Designing a minibinder for a HigA family antidote protein

The target is a HigA family addiction module antidote protein from Alphaproteobacteria.

Target sequence: MSMAKPSRPGEMIKNMLDELEITVTAAAKALKVARQTLNNLLNNEGASISPEMALRLEVVLGSTAGNWLRMQANYDEFSIRKNAGKIQKGLKKIDSEAA

Starting binder: GMTELERRKERLARMLVLTFIQSLRVAWNDFVRAAEEDPEVAKISVEDFLKAFRKAAEKQNEEFLRKKLSPEDAKEVVKRASDEAEKSYPEITS

Predicted structure:
């Protein structure tokens, strides 16, 4: 069994709004966030959802806040793995049995 | 032409397919990780995992749609979306 490739939450939201035929302006109003805040989440690959945004999404678009946060976490892990060699270089395991 | 209600139900179904598939990808990855670490989880068949996932997802999606649709229409839209999302099961769980 192998892992499925995770979607970026902002891209998923953008696709969902497209299917609902809802504008970014209308969605931002429904989420009670500034239009630019939502636009940044949708279009900036570095943007992530906050726990507060996940709760707003649960109400407005569905799913659960937990699922939104887990989707973000899965995406972040896959994204950072391409830099693992650079980030992990020179790091050593702490001498602990809990490891 | 389709009625405005039928158009709305179609849009909601298409959106729910995305939600269902996204939720499944997350749940599948959690299941794979758990099965690698726990022999009891590894005994759960992919078929049983998918049945349990669909049951939970449909309940949650139906509760969401009841804010927008009658109970009968909500069940219809959820079933339509779940049946469509099932086409993605092989790709996700391979």
């Amino acid at each position: 069994m192998s892992m499925a490739k995770p979607s970026r939450p902002g891209e998923m939201i953008k696709n969902m709004l497209d299917e609902l035929e809802i504008t970014v302006t209308a969605a931002a109003k429904a989420l009670k966030v500034a239009r630019q805040t939502l636009n940044n989440l949708l279009n900036n690959e570095g943007a992530s959802i906050s726990p507060e945004m996940a709760l707003r999404l649960e109400v407005v678009l569905g799913s659960t806040a937990g699922n939104w946060l887990r989707m973000q976490a899965n995406y972040d892990e896959f994204s950072i793995r391409k830099n693992a060699g650079k980030i992990q270089k020179g790091l050593k395991k702490i001498d602990s049995e809990a490891a | 032409g389709m009625t405005e209600l039928e158009r709305r139900k179609e849009r909601l179904a298409r959106m729910l397919v995305l939600t269902f598939i996204q939720s499944l990808r997350v749940a599948w990855n959690d299941f794979v990780r758990a099965a690698e670490e726990d022999p009891e989880v590894a005994k759960i068949s992919v078929e049983d995992f998918l049945k349990a996932f669909r049951k939970a997802a449909e309940k949650q999606n139906e509760e969401f749609l009841r804010k927008k649709l009658s109970p009968e229409d909500a069940k219809e839209v959820v079933k339509r979306a779940s049946d469509e999302a099932e086409k993605s099961y092989p790709e996700i769980t391979s």

All structures and effects described here come from comparing computed predictions, and none is measured.

Q: Binder Q60, in helix 3, rests against target S63 and T64. Is the Q60H candidate predicted to bind better than the baseline, the starting design?

A: No, it is predicted worse. H60 keeps both contacts and adds a hydrogen bond to the backbone of target S63, but binder R14 loses its salt bridge to target E21. That distant loss may outweigh the local gain.

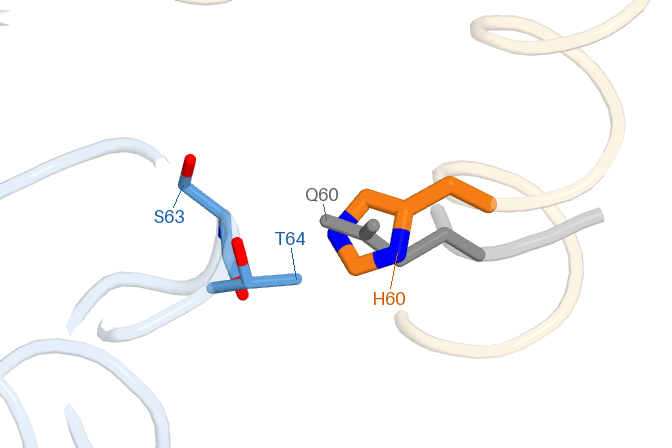
Q60H beside target S63 and T64, with the old side chain gray, the new one orange and target residues blue. In every panel, a dashed line is a polar contact in that particular model; the text goes by what most predictions agree on, which may be fewer bonds.

Q: Does Q60E, at the same position, make a weaker or stronger partner?

A: Neither, in the prediction, so Q60 stays. E60 only grazes target T64 and N67, which suggests that glutamine's closer packing contributes little.

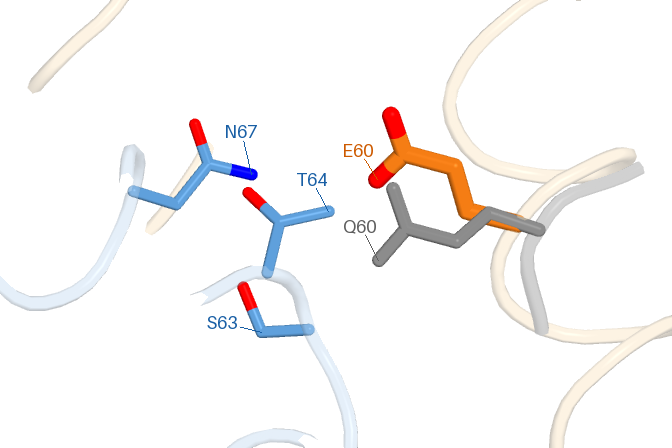
Q60E with target S63, T64 and N67.

Q: In binder helix 1, Q22 packs against target M12 and M71, while R33 touches target M3 and forms a salt bridge with E77. Do Q22S and R33K together help or hinder predicted binding?

A: They help, and both enter the baseline. S22 still touches M12, and K33 keeps the M3 contact and the salt bridge. A small residue may fit more easily beside the methionines, but neither mutation can be credited alone.

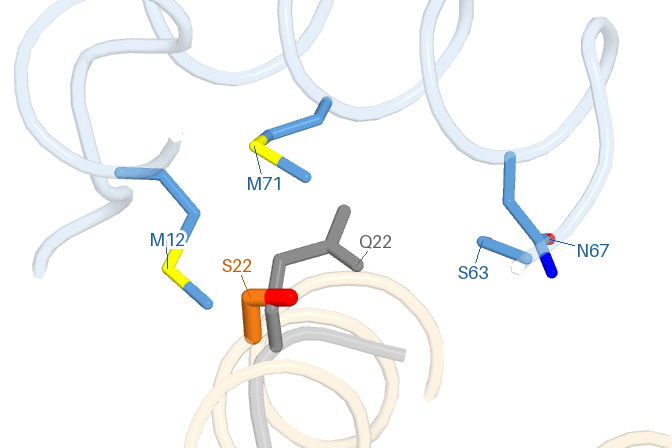
Q22S with target M12, S63, N67 and M71.

Q: Binder M15, in helix 1, lies against target M16 and L20, and Q60 against target S63 and T64. Is a candidate with M15F and Q60E predicted to bind better?

A: No, far worse. F15 additionally reaches target L61, while E60 makes only glancing contacts. Binder R11 loses target L20, and binder N29 loses a hydrogen bond to target N74. Since Q60E was neutral earlier, suspicion falls on the rigid ring, though the combination could matter.

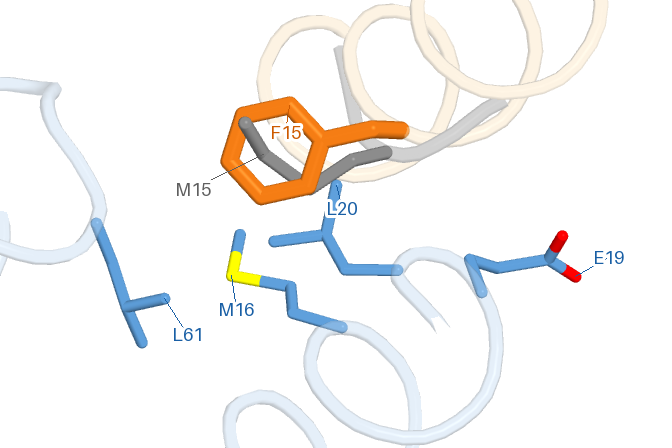
M15F with target M16, E19, L20 and L61.

Q: Binder L18, in helix 1, contacts target N15, M16 and E19. Does L18V make a weaker or stronger partner?

A: Weaker, by prediction. V18 retains only M16, and binder R25 loses a hydrogen bond to the backbone of target K5. Valine is probably too short to cover this stretch of target helix.

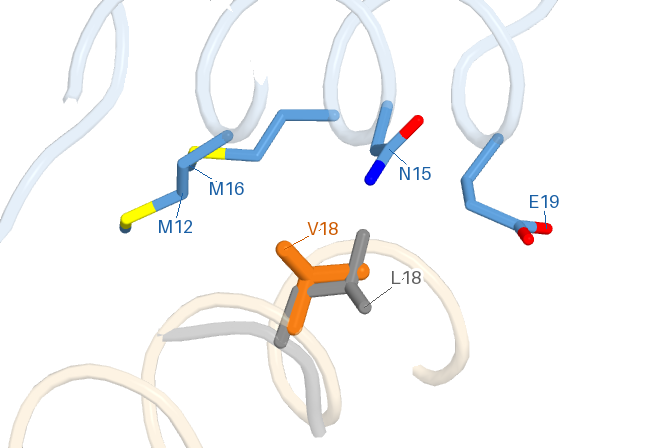
L18V with target M12, N15, M16 and E19.

Q: Binder L65, in helix 3, has no lasting contact with the target. What is the verdict on L65A for predicted binding?

A: A help, and A65 joins the baseline. Alanine makes no lasting contact either, while binder L18 loses target E19 and binder Q60 loses target T64. The contacts do not explain the gain.

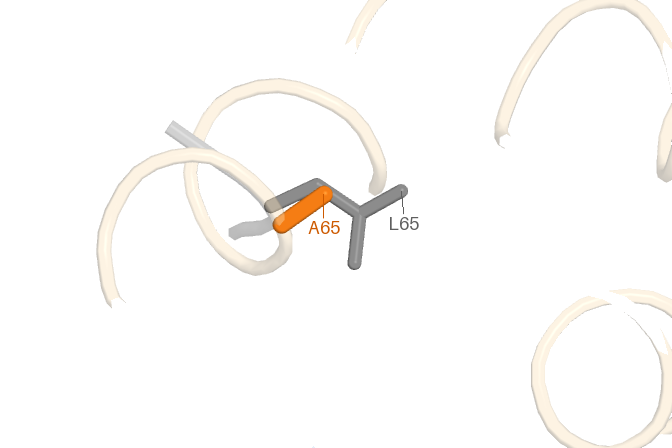
L65A, with no target residue near enough to draw.

Q: Binder R25, in helix 1, packs against A4 near the target's N-terminus. Is R25Q predicted to bind better?

A: Yes, and it is carried forward. Q25 forms a hydrogen bond with target S7. Elsewhere, binder R14 gains salt bridges to target E19 and E21, and binder L18 picks up target M12. A shorter, neutral side chain may suit this loop and let the whole helix settle better.

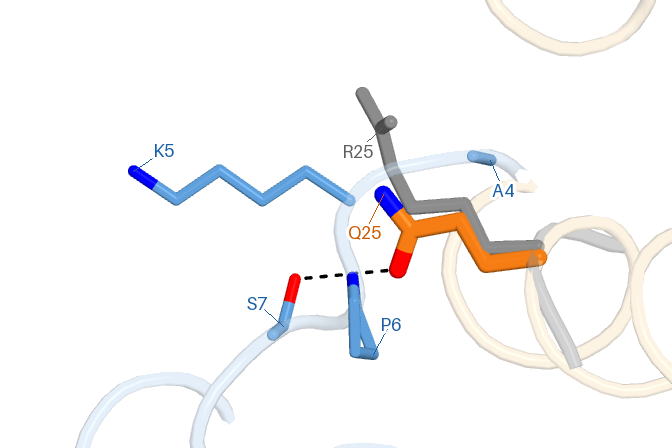
R25Q with target A4, K5, P6 and S7.

Q: Binder R80, in helix 4, makes no persistent target contact. Does R80K give a weaker or stronger partner?

A: Apparently neither: predicted binding is about the same, and R80 stays. Lysine keeps the charge and also stays clear of the target, so there is probably little to change.

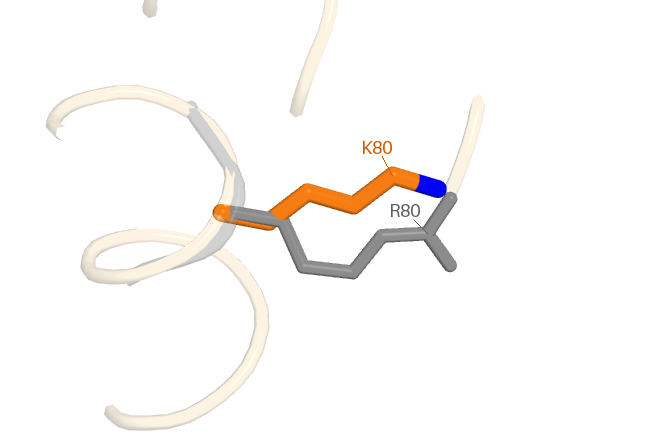
R80K, with no target residue close enough to show.

Q: Binder T19, in helix 1, touches target S63, while T93, in helix 4, has no stable target contact. Are T19N and T93I together expected to help or hinder binding?

A: Neither, really, and the baseline stands. N19 trades S63 for packing against target M16 and a hydrogen bond to the backbone of L61. I93 stays off the target, and binder W28 gains target A4. The new contacts may simply offset the old one.

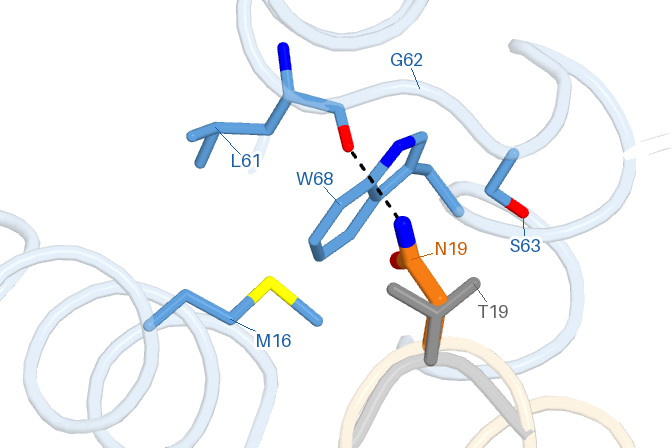
T19N with target M16, L61, G62, S63 and W68.

Q: Binder F64, in helix 3, sits against target V60, L61 and G62. Is F64V predicted to be the better binder?

A: No, it is far worse. V64 no longer holds any target contact. Binder R11 and R14 both lose target E21, and binder Q60 loses target S63. The large ring seems to anchor helix 3 on a hydrophobic patch that valine cannot reach.

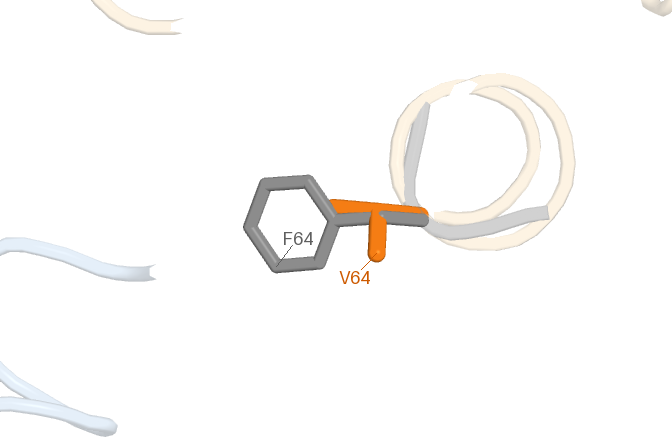
F64V, with the old binder laid onto the new pose and no target residue near enough to draw.

Q: Binder M15 packs against target M16 and L20, and T93 lies off the interface. Does pairing M15F with T93I make a weaker or stronger partner?

A: Weaker, the prediction says. F15 again reaches target L61, I93 makes no lasting contact, and binder L18 regains target E19. However, binder R11 loses target L20, R14 its salt bridge to E21, and F64 its contact with V60. Both M15F candidates pull R11 off L20, hinting that the ring crowds its neighbors, although it is never tested alone.

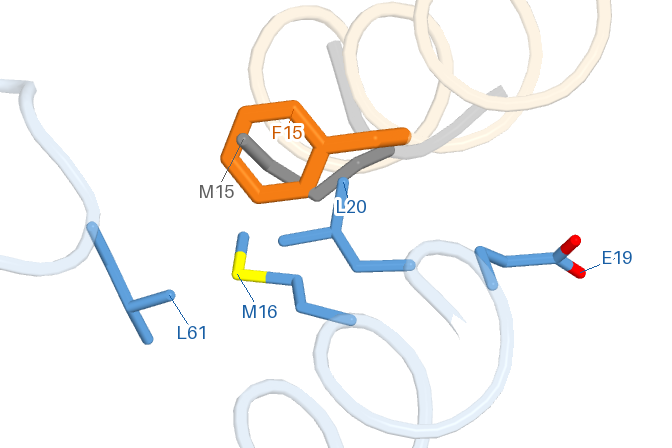
M15F with target M16, E19, L20 and L61.

Q: In binder helix 1, R14 forms salt bridges with target E19 and E21, and S23 just brushes target S63 and N67. What is the verdict on R14L with S23K?

A: A large hindrance to predicted binding. The binder cannot be placed reliably, so no new contacts can be read. Leucine cannot pair with the glutamates, a plausible cause, but the longer K23 may also contribute.

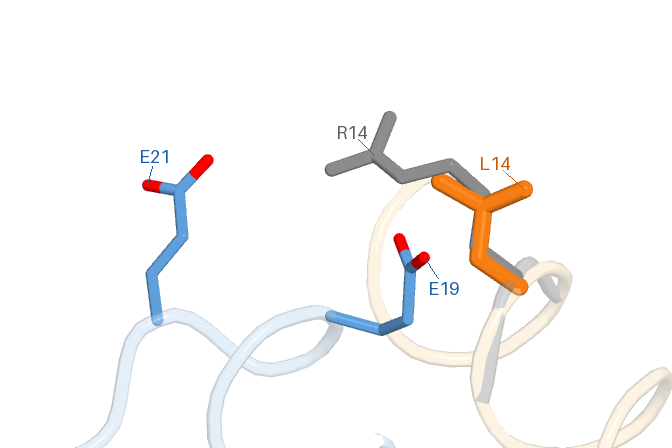
R14L with target E19 and E21, the variant laid onto the earlier design's pose.

Q: Binder L18 now contacts target M12, N15 and M16, and V26, further along helix 1, packs against target R70 and M71. Is L18F with V26N predicted to bind better?

A: No, far worse, and the binder sits differently. F18 touches target M12, M16, S63, W68 and M71, while N26 has no lasting contact. The bulky ring may displace the helix, or polar asparagine may give up useful nonpolar packing; the two effects cannot be separated.

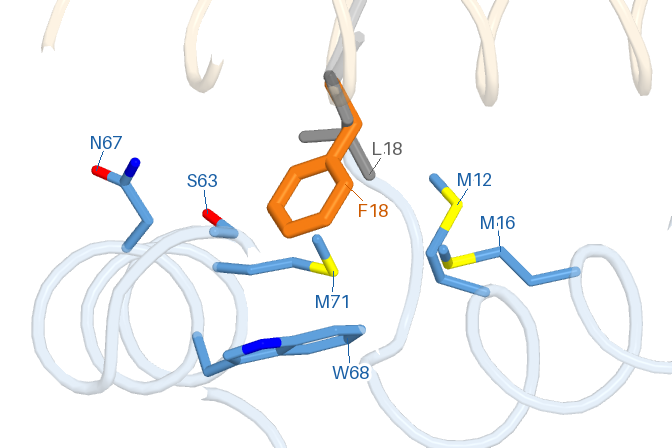
L18F with target M12, M16, S63, N67, W68 and M71, the old binder laid onto the new pose.

Q: Binder R14 pairs with target E19 and E21. Does R14Q alone make a weaker or stronger partner?

A: Much weaker, as modelled, with no dependable placement on the target. Glutamine can form hydrogen bonds but is shorter and uncharged, so arginine's charge and reach probably help fix the binder in position.

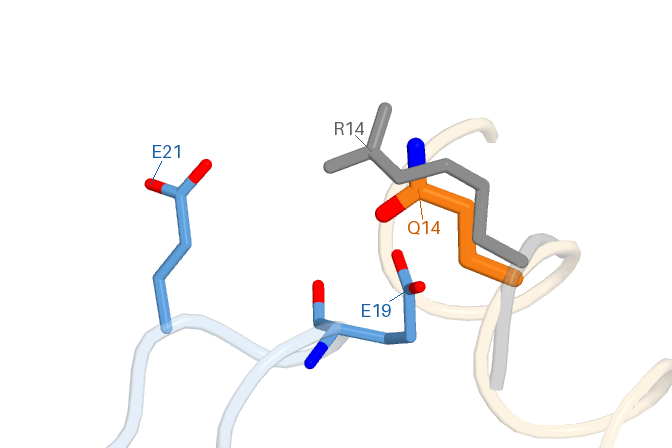
R14Q with target E19 and E21, the variant laid onto the earlier design's pose.

Q: Binder L12, in helix 1, only grazes target L20. Does L12Q help or hinder predicted binding?

A: It hinders greatly. Q12 has no stable target contact, and although binder L18 gains target E19, binder R11 and R14 both lose target E21. So light a contact hardly explains the drop; leucine may instead support the binder's own packing and keep these arginines in place.

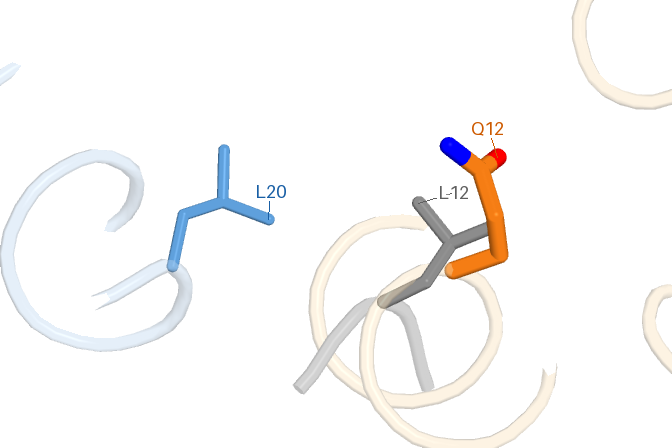
L12Q beside target L20.

Q: Binder R14 bridges target E19 and E21, while A35, far along helix 1, lightly touches target M1. Is R14Y with A35Q predicted to bind better?

A: No, far worse, and the binder's position is again uncertain. The share of A35Q is unknown, but the result fits the other R14 candidates, all of which remove the positive charge facing the glutamates.

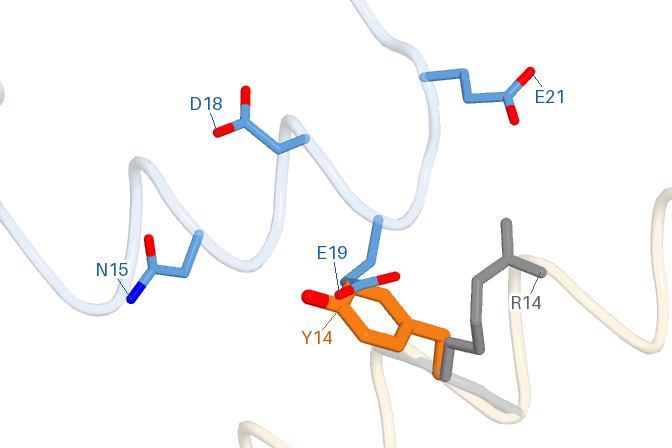
R14Y with target N15, D18, E19 and E21, the variant laid onto the earlier design's pose.

The best design carries Q22S, R25Q, R33K and L65A. It is predicted to bind far better than the start, with a confidently modelled interface.

Final binder: GMTELERRKERLARMLVLTFISSLQVAWNDFVKAAEEDPEVAKISVEDFLKAFRKAAEKQNEEFARKKLSPEDAKEVVKRASDEAEKSYPEITS

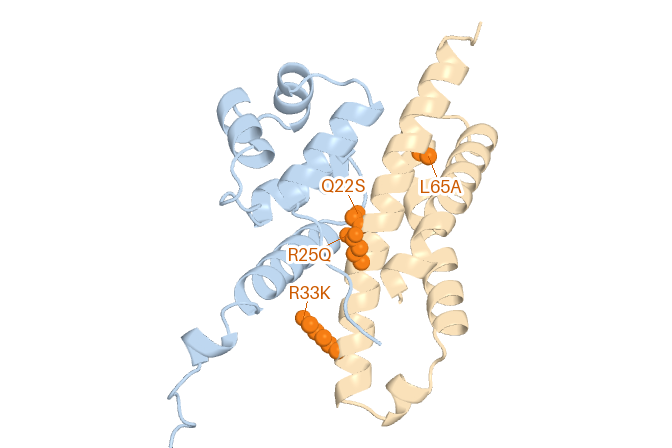
The final complex, with the target pale blue, the binder pale orange and side chains that differ from the start as orange spheres.

For this target, the predictions favor a long binder helix with arginine at 14 facing target E19 and E21, backed by a large hydrophobic residue, F64, on target V60, L61 and G62. Between them, they favor medium-sized nonpolar side chains: M15 against target M16 and L20, L18 against target M12, N15 and M16, and L12 at the edge. Further along, they favor neutral Q25 bonding to target S7, and small S22 together with positive K33, which pairs with target E77. Alanine is preferred at 65 for reasons that remain unclear.

The modelled interface also retains binder V26 and D30 at target R70, and W28, N29, F31 and V32 along the target's N-terminus, though none is tested alone. The predictions argue against removing the charge at 14, shrinking 18 or 64, making 12 polar or placing histidine at 60 and, less certainly, against aromatic rings at 15 or 18.